# Fitting a minibinder to a bacterial acetyltransferase

A tyrosine on a loop of the target sits among phenylalanine, isoleucine and proline side chains from the binder, its ring a meeting point for distant parts of the binder's chain. The target is a putative acetyltransferase from Bacillota, and its partner is an 83-residue helical minibinder. Every structure and outcome here is a computational prediction, and none comes from an assay.

Target sequence: MLYRLPGLDDEAILRDYVQEHYDYGEQHISASYSLTSMAYGDWVEKIKRCAETGEGESGRSLVLLCFDQERLVGLLSVRYELSRELSESIGDIGYGVRPTERRKGYATIMLRHALDICREKGKTSVIVGCYKDNVASARTIQKNGGVFIGENDNYTKGRPSLYFRIDL

Starting binder: MFTKERLKRLFDELAELFSDAFGPDIEPELSPKAAEKILEAILKAIEKNGSEELAKSLLRKLAKNPRVFFAVYGAVLRYLARQ

Predicted starting complex, target first:
């Protein structure tokens, strides 16, 4: 797997990635942030700024393109400078795998890579959440050593979110 | 001096994090009027203390419930539109 920040030359491959989600009836694309609502060049610059200097309350963070050879299979977000409050509410790591590449083990590998990044940044634990109905994500988190710490519906009433802690 | 533009910027940042993590359009829990009362209390607290750190602390507290956060964000946008 190759992990790298997005560049200006990645617009076509990211557009194809986004379109595949739409073709499968999915509007929300995890770890993409404002990719679909900003001019592409501005989005690339924003992601670079977040990695180098950070933003206000969130601090520094990474958004990584995840390649298997030349194929973009997923996006990975690592928010390693969040306050405890934000970590417990949002989570430290977000990820998604494009519909046609799911259930092939990519999410498990990508989450493991994010944990390695967090260790290198000096974190001793991370919080990762998912909707309760997302069984695949919950399984991925548990495979990476996630211990259940709570659930609530603070994001979407009637649709619980599960929260896990991973000790590093 | 803490400005209206800085207040909006702080809310914009957190709104993007929530939207990415949990999808678009987190439904606000509070009425617009209740949200405006919370915003008024926040603005008074900031004015009394003059501290950006207080504003950030209050935002982190709001962020514990995203539905409350987005209700107050709506109030911020309405407040700024009236200025």
């Amino acid at each position: 797997m190759l992990y790298r920040l997005p560049g200006l030359d990645d617009e076509a491959i990211l557009r194809d990635y986004v379109q595949e989600h739409y073709d499968y009836g999915e509007q929300h694309i995890s770890a993409s942030y404002s990719l679909t609502s900003m001019a592409y060049g501005d989005w690339v610059e924003k992601i670079k700024r977040c990695a180098e200097t950070g933003e206000g309350e969130s601090g520094r963070s990474l958004v990584l393109l995840c390649f298997d050879q030349e194929r973009l299979v997923g996006l990975l977000s690592v928010r390693y400078e969040l306050s405890r409050e934000l970590s417990e509410s949002i989570g430290d790591i977000g990820y998604g795998v494009r519909p046609t590449e799911r259930r092939k083990g990519y999410a498990t590998i990508m989450l493991r890579h994010a944990l390695d990044i967090c260790r290198e940044k000096g974190k001793t634990s991370v919080i990762v959440g998912c909707y309760k109905d997302n069984v695949a994500s919950a399984r991925t988190i548990q495979k990476n050593g996630g211990v259940f710490i709570g659930e609530n519906d603070n994001y979407t009433k009637g649709r619980p979110s599960l929260y896990f802690r991973i000790d590093l | 001096m803490f400005t209206k533009e800085r207040l909006k910027r702080l809310f914009d940042e957190l709104a993007e994090l929530f939207s990415d993590a949990f999808g678009p359009d987190i439904e606000p829990e509070l009425s617009p009027k209740a949200a405006e009362k919370i915003l008024e209390a926040i603005l008074k607290a900031i004015e009394k203390n003059g501290s950006e750190e207080l504003a950030k602390s209050l935002l982190r507290k709001l962020a514990k419930n995203p539905r409350v956060f987005f209700a107050v964000y709506g109030a911020v946008l309405r407040y700024l539109a009236r200025q």

That tyrosine is the target's Tyr155. The binder's first helix also lies against target Tyr33 and Ile90, its third faces target Glu57 and Glu85, and its fourth meets the Tyr155 loop. Each design adds substitutions to the parent, the best sequence so far, and is compared with it.

## Design 1: P24D

P24D is expected to help, and the design becomes the parent. The binder's loop proline only grazes target His28, and the aspartate finds no steady partner. Elsewhere, binder Glu13 settles against target Glu57 and the backbone of binder Lys64 hydrogen bonds to target Asn154, but contacts at position 24 do not explain the gain.

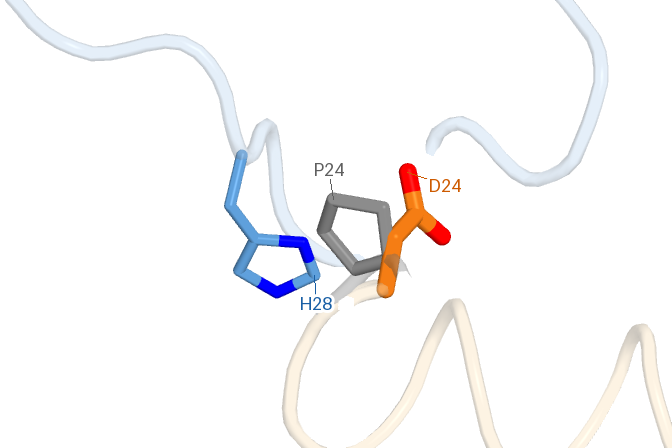
P24D near target His28, with the old side chain in gray, the new one in orange and the target's residues in blue. Only one of the repeated predictions is pictured each time, with dashes for its possible hydrogen bonds; a bond that most other predictions lack is treated as absent in the text.

## Design 2: F22R

With F22R the modelled interface improves, so the arginine stays. Like the phenylalanine, this loop residue lies against target Gly129, Cys130, Tyr131 and Tyr155, but it turns a simple contact with target Ser161 into a hydrogen bond. Its long stem probably stands in for the ring while its polar tip reaches the hydroxyl.

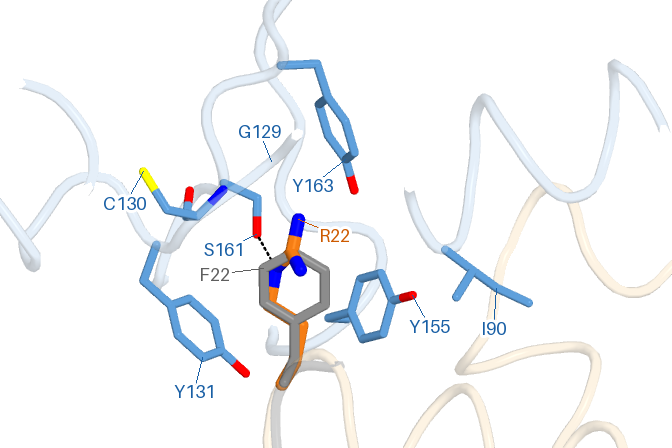
F22R among target Cys130, Tyr131, Tyr155 and Ser161.

## Design 3: F18L + R22F + V76A

F18L + R22F + V76A is expected to hurt badly. In helix 1, binder Leu18 keeps target Ile90 but loses Tyr155, which the larger ring reaches. Binder Phe22 gives up the bond to target Ser161, and position 76 in helix 4 has no steady contact either way. Undoing F22R probably contributes, though the individual costs cannot be separated.

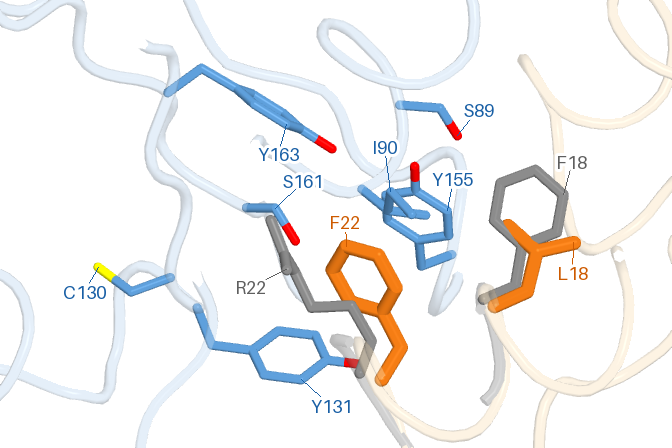
F18L and R22F with target Ile90, Tyr131, Tyr155 and Ser161.

## Design 4: R60K

The modelled interface deteriorates sharply with R60K. The parent's Arg60, in helix 3, forms a salt bridge with target Glu57 and rests on target Glu85, while the lysine variant cannot be placed reliably. Since the charge is unchanged, arginine's reach and broad guanidinium group may be what counts.

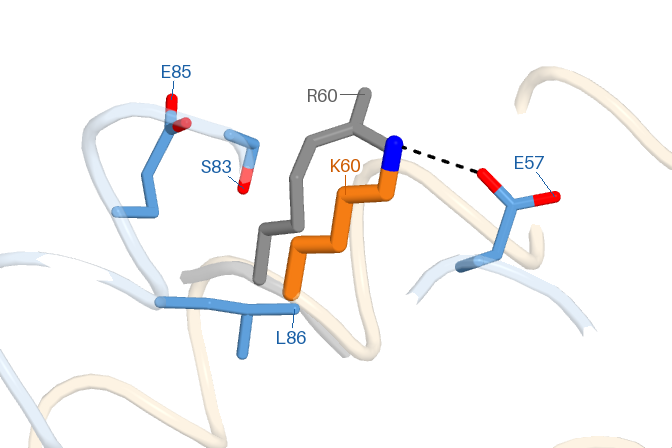
R60K beside target Glu57, Glu85 and Leu86.

## Design 5: E16Q + K56N + N65H

E16Q + K56N + N65H is expected to hurt. In helix 1, the neutral Gln16 still bonds to target Ser34 but loses that residue's backbone, the packing on Tyr33 and the salt bridge to Lys46. Binder Asn56 in helix 3 adds a hydrogen bond to target Glu57, while loop residue His65 loosens the contact with target Asn154. The missing salt bridge is a plausible cause, though it is not tested alone.

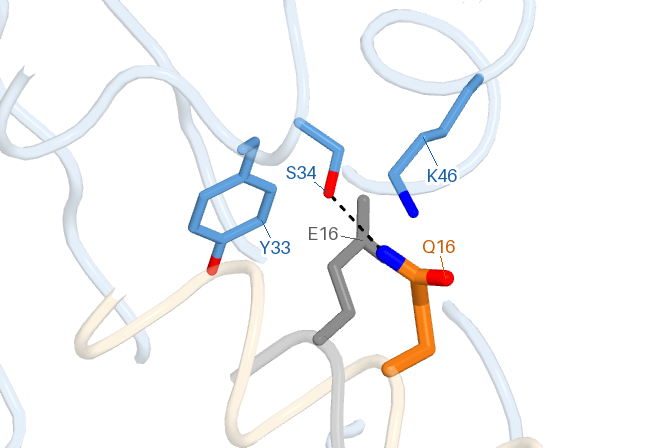
E16Q with target Tyr33, Ser34 and Lys46.

## Design 6: E13Q + D25R

E13Q + D25R improves the modelled interface, and both substitutions carry forward. In helix 1, Gln13 trades contact with target Gly56 and hydrogen bonds to Glu57 and Ser58 for packing against Glu55. The binder's loop residue Arg25 has no lasting partner, although neighboring Asp24 now leans on target Tyr131. These contacts offer no clear reason for the gain.

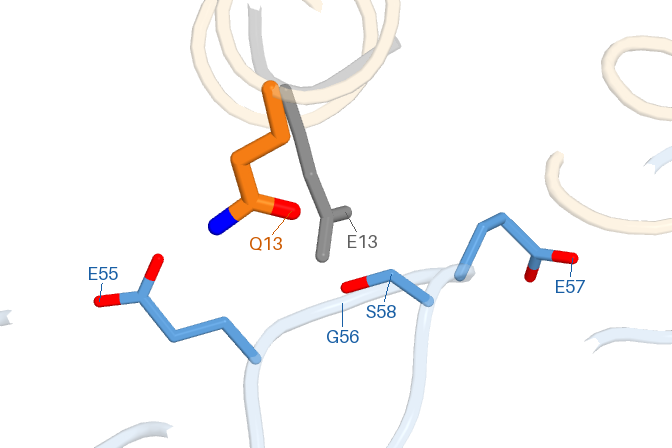
E13Q beside the target loop from Glu55 to Ser58.

## Design 7: M1G + Q13E + N49S

M1G + Q13E + N49S is expected to help, making this the new parent. The restored Glu13 lies along target Glu55, Gly56 and Glu57, bonding to the backbone of Glu57 and Ser58 and to the Ser58 side chain. Backbone NH groups and hydroxyls are natural partners for a carboxylate. Binder Asp24 also gains target Thr156. Gly1 at the binder's terminus and Ser49 in helix 2 make no steady contact, but their share cannot be ruled out.

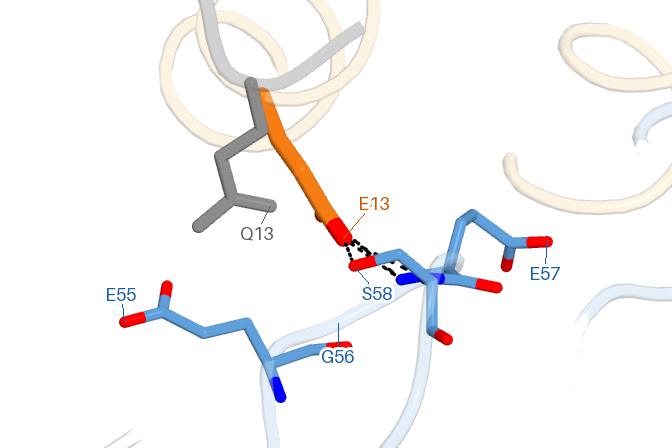
Q13E with target Glu55, Gly56, Glu57 and Ser58.

## Design 8: G23T

With G23T the modelled interface deteriorates. The threonine only brushes target His28, Tyr131 and Thr156, while binder Asp24 loses its packing on the latter two and its salt bridge to target Arg159. Glycine may permit a loop shape that a branched residue resists.

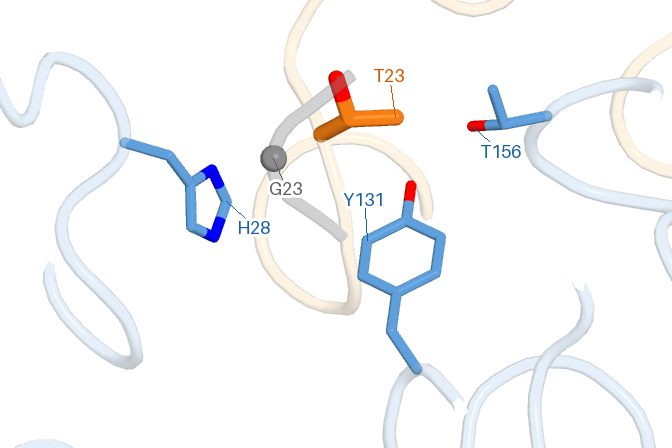
G23T near target His28, Tyr131 and Thr156.

## Design 9: R25D + L59I + L62Y

R25D + L59I + L62Y is expected to hurt severely. In the parent, neither loop residue Arg25 nor the two helix 3 leucines steadily touch the target, and the variant has no dependable bound structure. The binder's own packing may be disturbed, but the contacts cannot say.

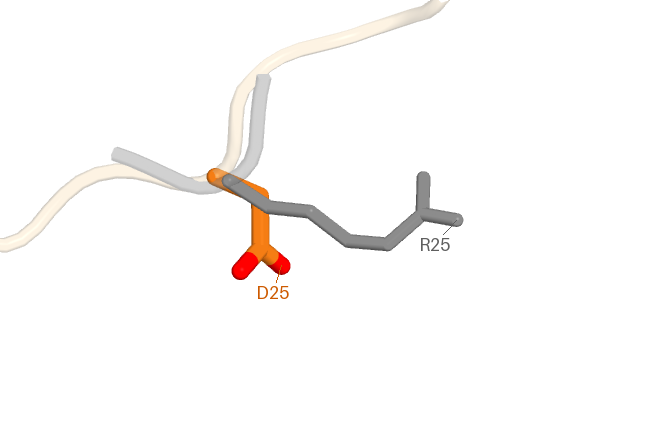
R25D, with the variant laid onto the parent's pose and no target residue close enough to draw.

## Design 10: D20A + R22K

Under D20A + R22K, the modelled interface deteriorates greatly. The parent's Asp20, in helix 1, hydrogen bonds to the backbone of target Ala31, Ser32 and Tyr33, whereas alanine merely touches Tyr33. Binder Lys22 keeps target Tyr155 and gains a backbone bond to His28, but loses Cys130, Tyr131 and Ser161. Either substitution could be costly.

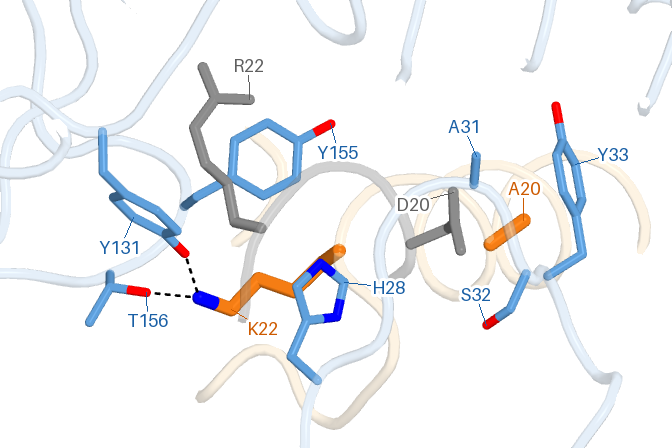
D20A and R22K with target His28, Ala31, Ser32, Tyr33, Tyr131 and Tyr155.

## Design 11: R67E

R67E is expected to hurt a great deal. In helix 4, Arg67 bonds to the backbone of target Asp153 and Asn154 and lies against Asn154, Tyr155 and Lys157. Glutamate offers a salt bridge to target Lys157 and a main-chain bond with Asn154. That new charge pair apparently cannot replace arginine's packing and hydrogen bond donors.

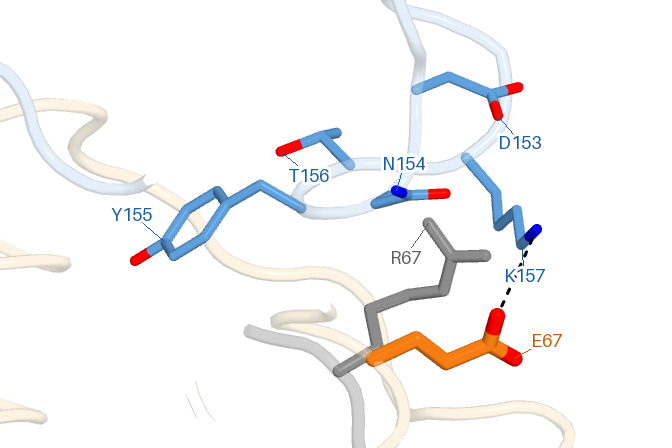
R67E against the target loop from Asp153 to Lys157.

## Design 12: D20K

D20K makes the modelled interface deteriorate steeply. No trustworthy pose emerges to compare with the parent's. Lysine's side chain cannot accept hydrogen bonds from the backbone of target Ala31 to Tyr33, a limitation it shares with alanine and a likely reason for the loss.

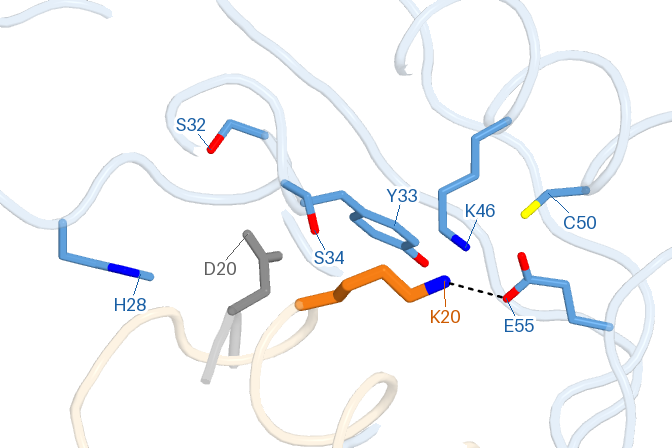
D20K with target His28, Ser32, Tyr33 and Lys46.

## Design 13: R25D + P32E + L59I

R25D + P32E + L59I is expected to hurt. Binder Asp25 skims target Thr156, while Glu32 in helix 2 and Ile59 in helix 3 make no steady contact. Binder Ala21 slips off target Tyr155, and binder Asp24 loses its packing on target Tyr131 and Thr156. The loop may shift, though no single substitution can be blamed.

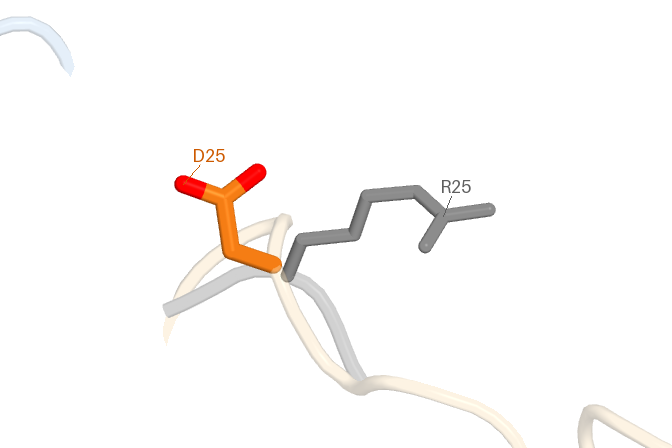
R25D, with no target residue near enough to show.

## Design 14: L17D

The modelled interface deteriorates heavily with L17D. The parent's Leu17 sits in helix 1 against target Tyr33 and Ile90, and the variant finds no convincing placement. Burying a charge between these largely nonpolar side chains is probably expensive.

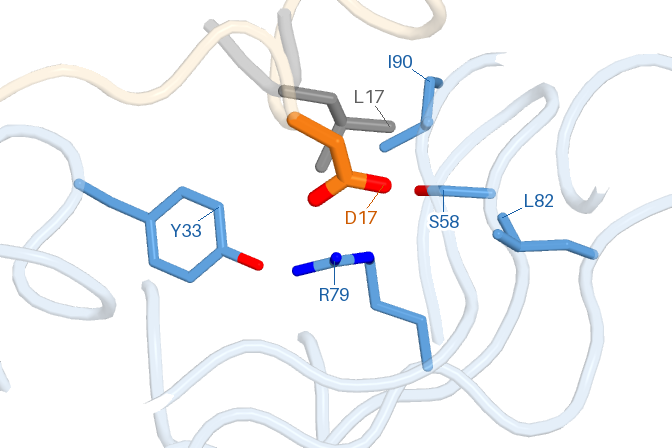
L17D laid onto the parent's pose, near target Tyr33, Arg79 and Ile90.

## Design 15: D24P

D24P is expected to hurt. In this parent, Asp24 packs against and hydrogen bonds to target Tyr131 and Thr156 and pairs with Arg159. Proline gives all that up for a faint touch on target His28, suggesting that the aspartate now contributes directly, a role not seen in design 1.

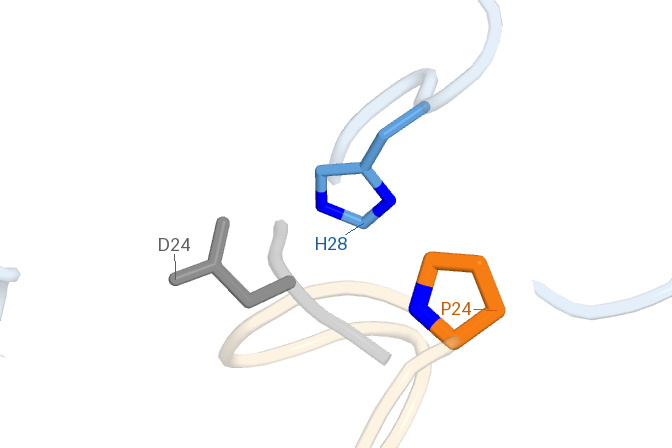
D24P near target His28, with the parent laid onto the new pose.

## Design 16: E13D + L17I + L59S

With E13D + L17I + L59S, the modelled interface deteriorates sharply. The shorter Asp13 loses the bonds to target Glu57 and Ser58 and puts its negative charge near target Glu55. Binder Ile17 keeps target Ile90 but exchanges Tyr33 for Arg79, and binder Ser59 has no steady contact. Repulsion and altered packing may both contribute.

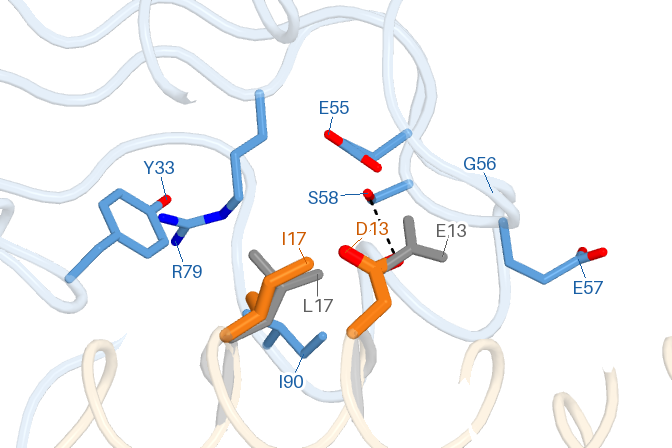
E13D and L17I with target Tyr33, Glu55, Ser58, Arg79 and Ile90.

## Design 17: D24R

D24R is expected to hurt. The arginine holds no steady contact, forfeiting the aspartate's links to target Tyr131, Thr156 and Arg159. Because neutral proline also fares worse, losing the carboxylate is a simpler explanation than charge repulsion.

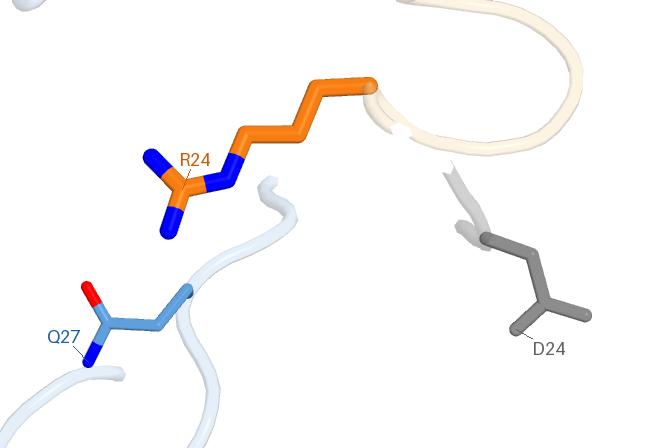
D24R near target Gln27, with the parent laid onto the new pose.

## The best design

Design 7 is the best overall. It carries M1G + F22R + P24D + D25R + N49S, and its interface is confidently predicted and ranks far above the starting one.

Final binder: GFTKERLKRLFDELAELFSDARGDRIEPELSPKAAEKILEAILKAIEKSGSEELAKSLLRKLAKNPRVFFAVYGAVLRYLARQ

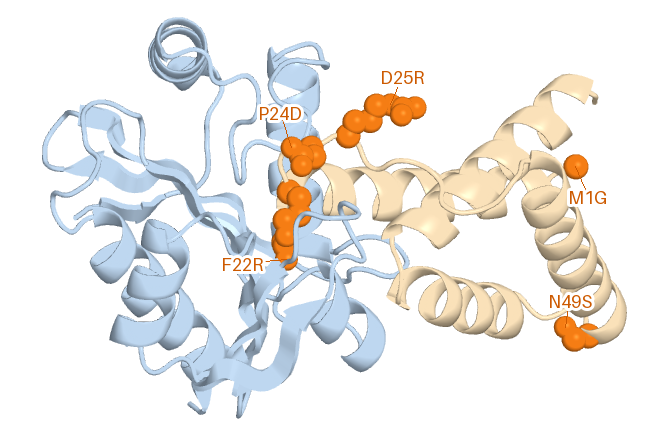
The final complex, with the target in pale blue, the binder in pale orange and the side chains that differ from the start as orange spheres.

## What this target wants

Along the binder's first helix, the predictions favor a hydrophobic center flanked by acids. Leu17 covers target Tyr33 and Ile90, and Asp20 grips the target backbone from Ala31 to Tyr33. Combined substitutions also point, less firmly, to an aromatic Phe18 against target Tyr155 and an acidic Glu16 against target Lys46. At binder position 13, both glutamate and glutamine appear in improved designs.

In the following loop, the models prefer Arg22 reaching target Ser161, a flexible Gly23, and Asp24 facing target Tyr131, Thr156 and Arg159. Farther along, they favor arginine at position 60 for target Glu57 and at position 67 for the backbone of the Tyr155 loop.

The predictions argue against an acid at binder position 17 and against charge reversals at 20, 24 or 67. Even conservative substitutions deserve caution, since lysine at position 60 keeps the charge yet is expected to hurt badly.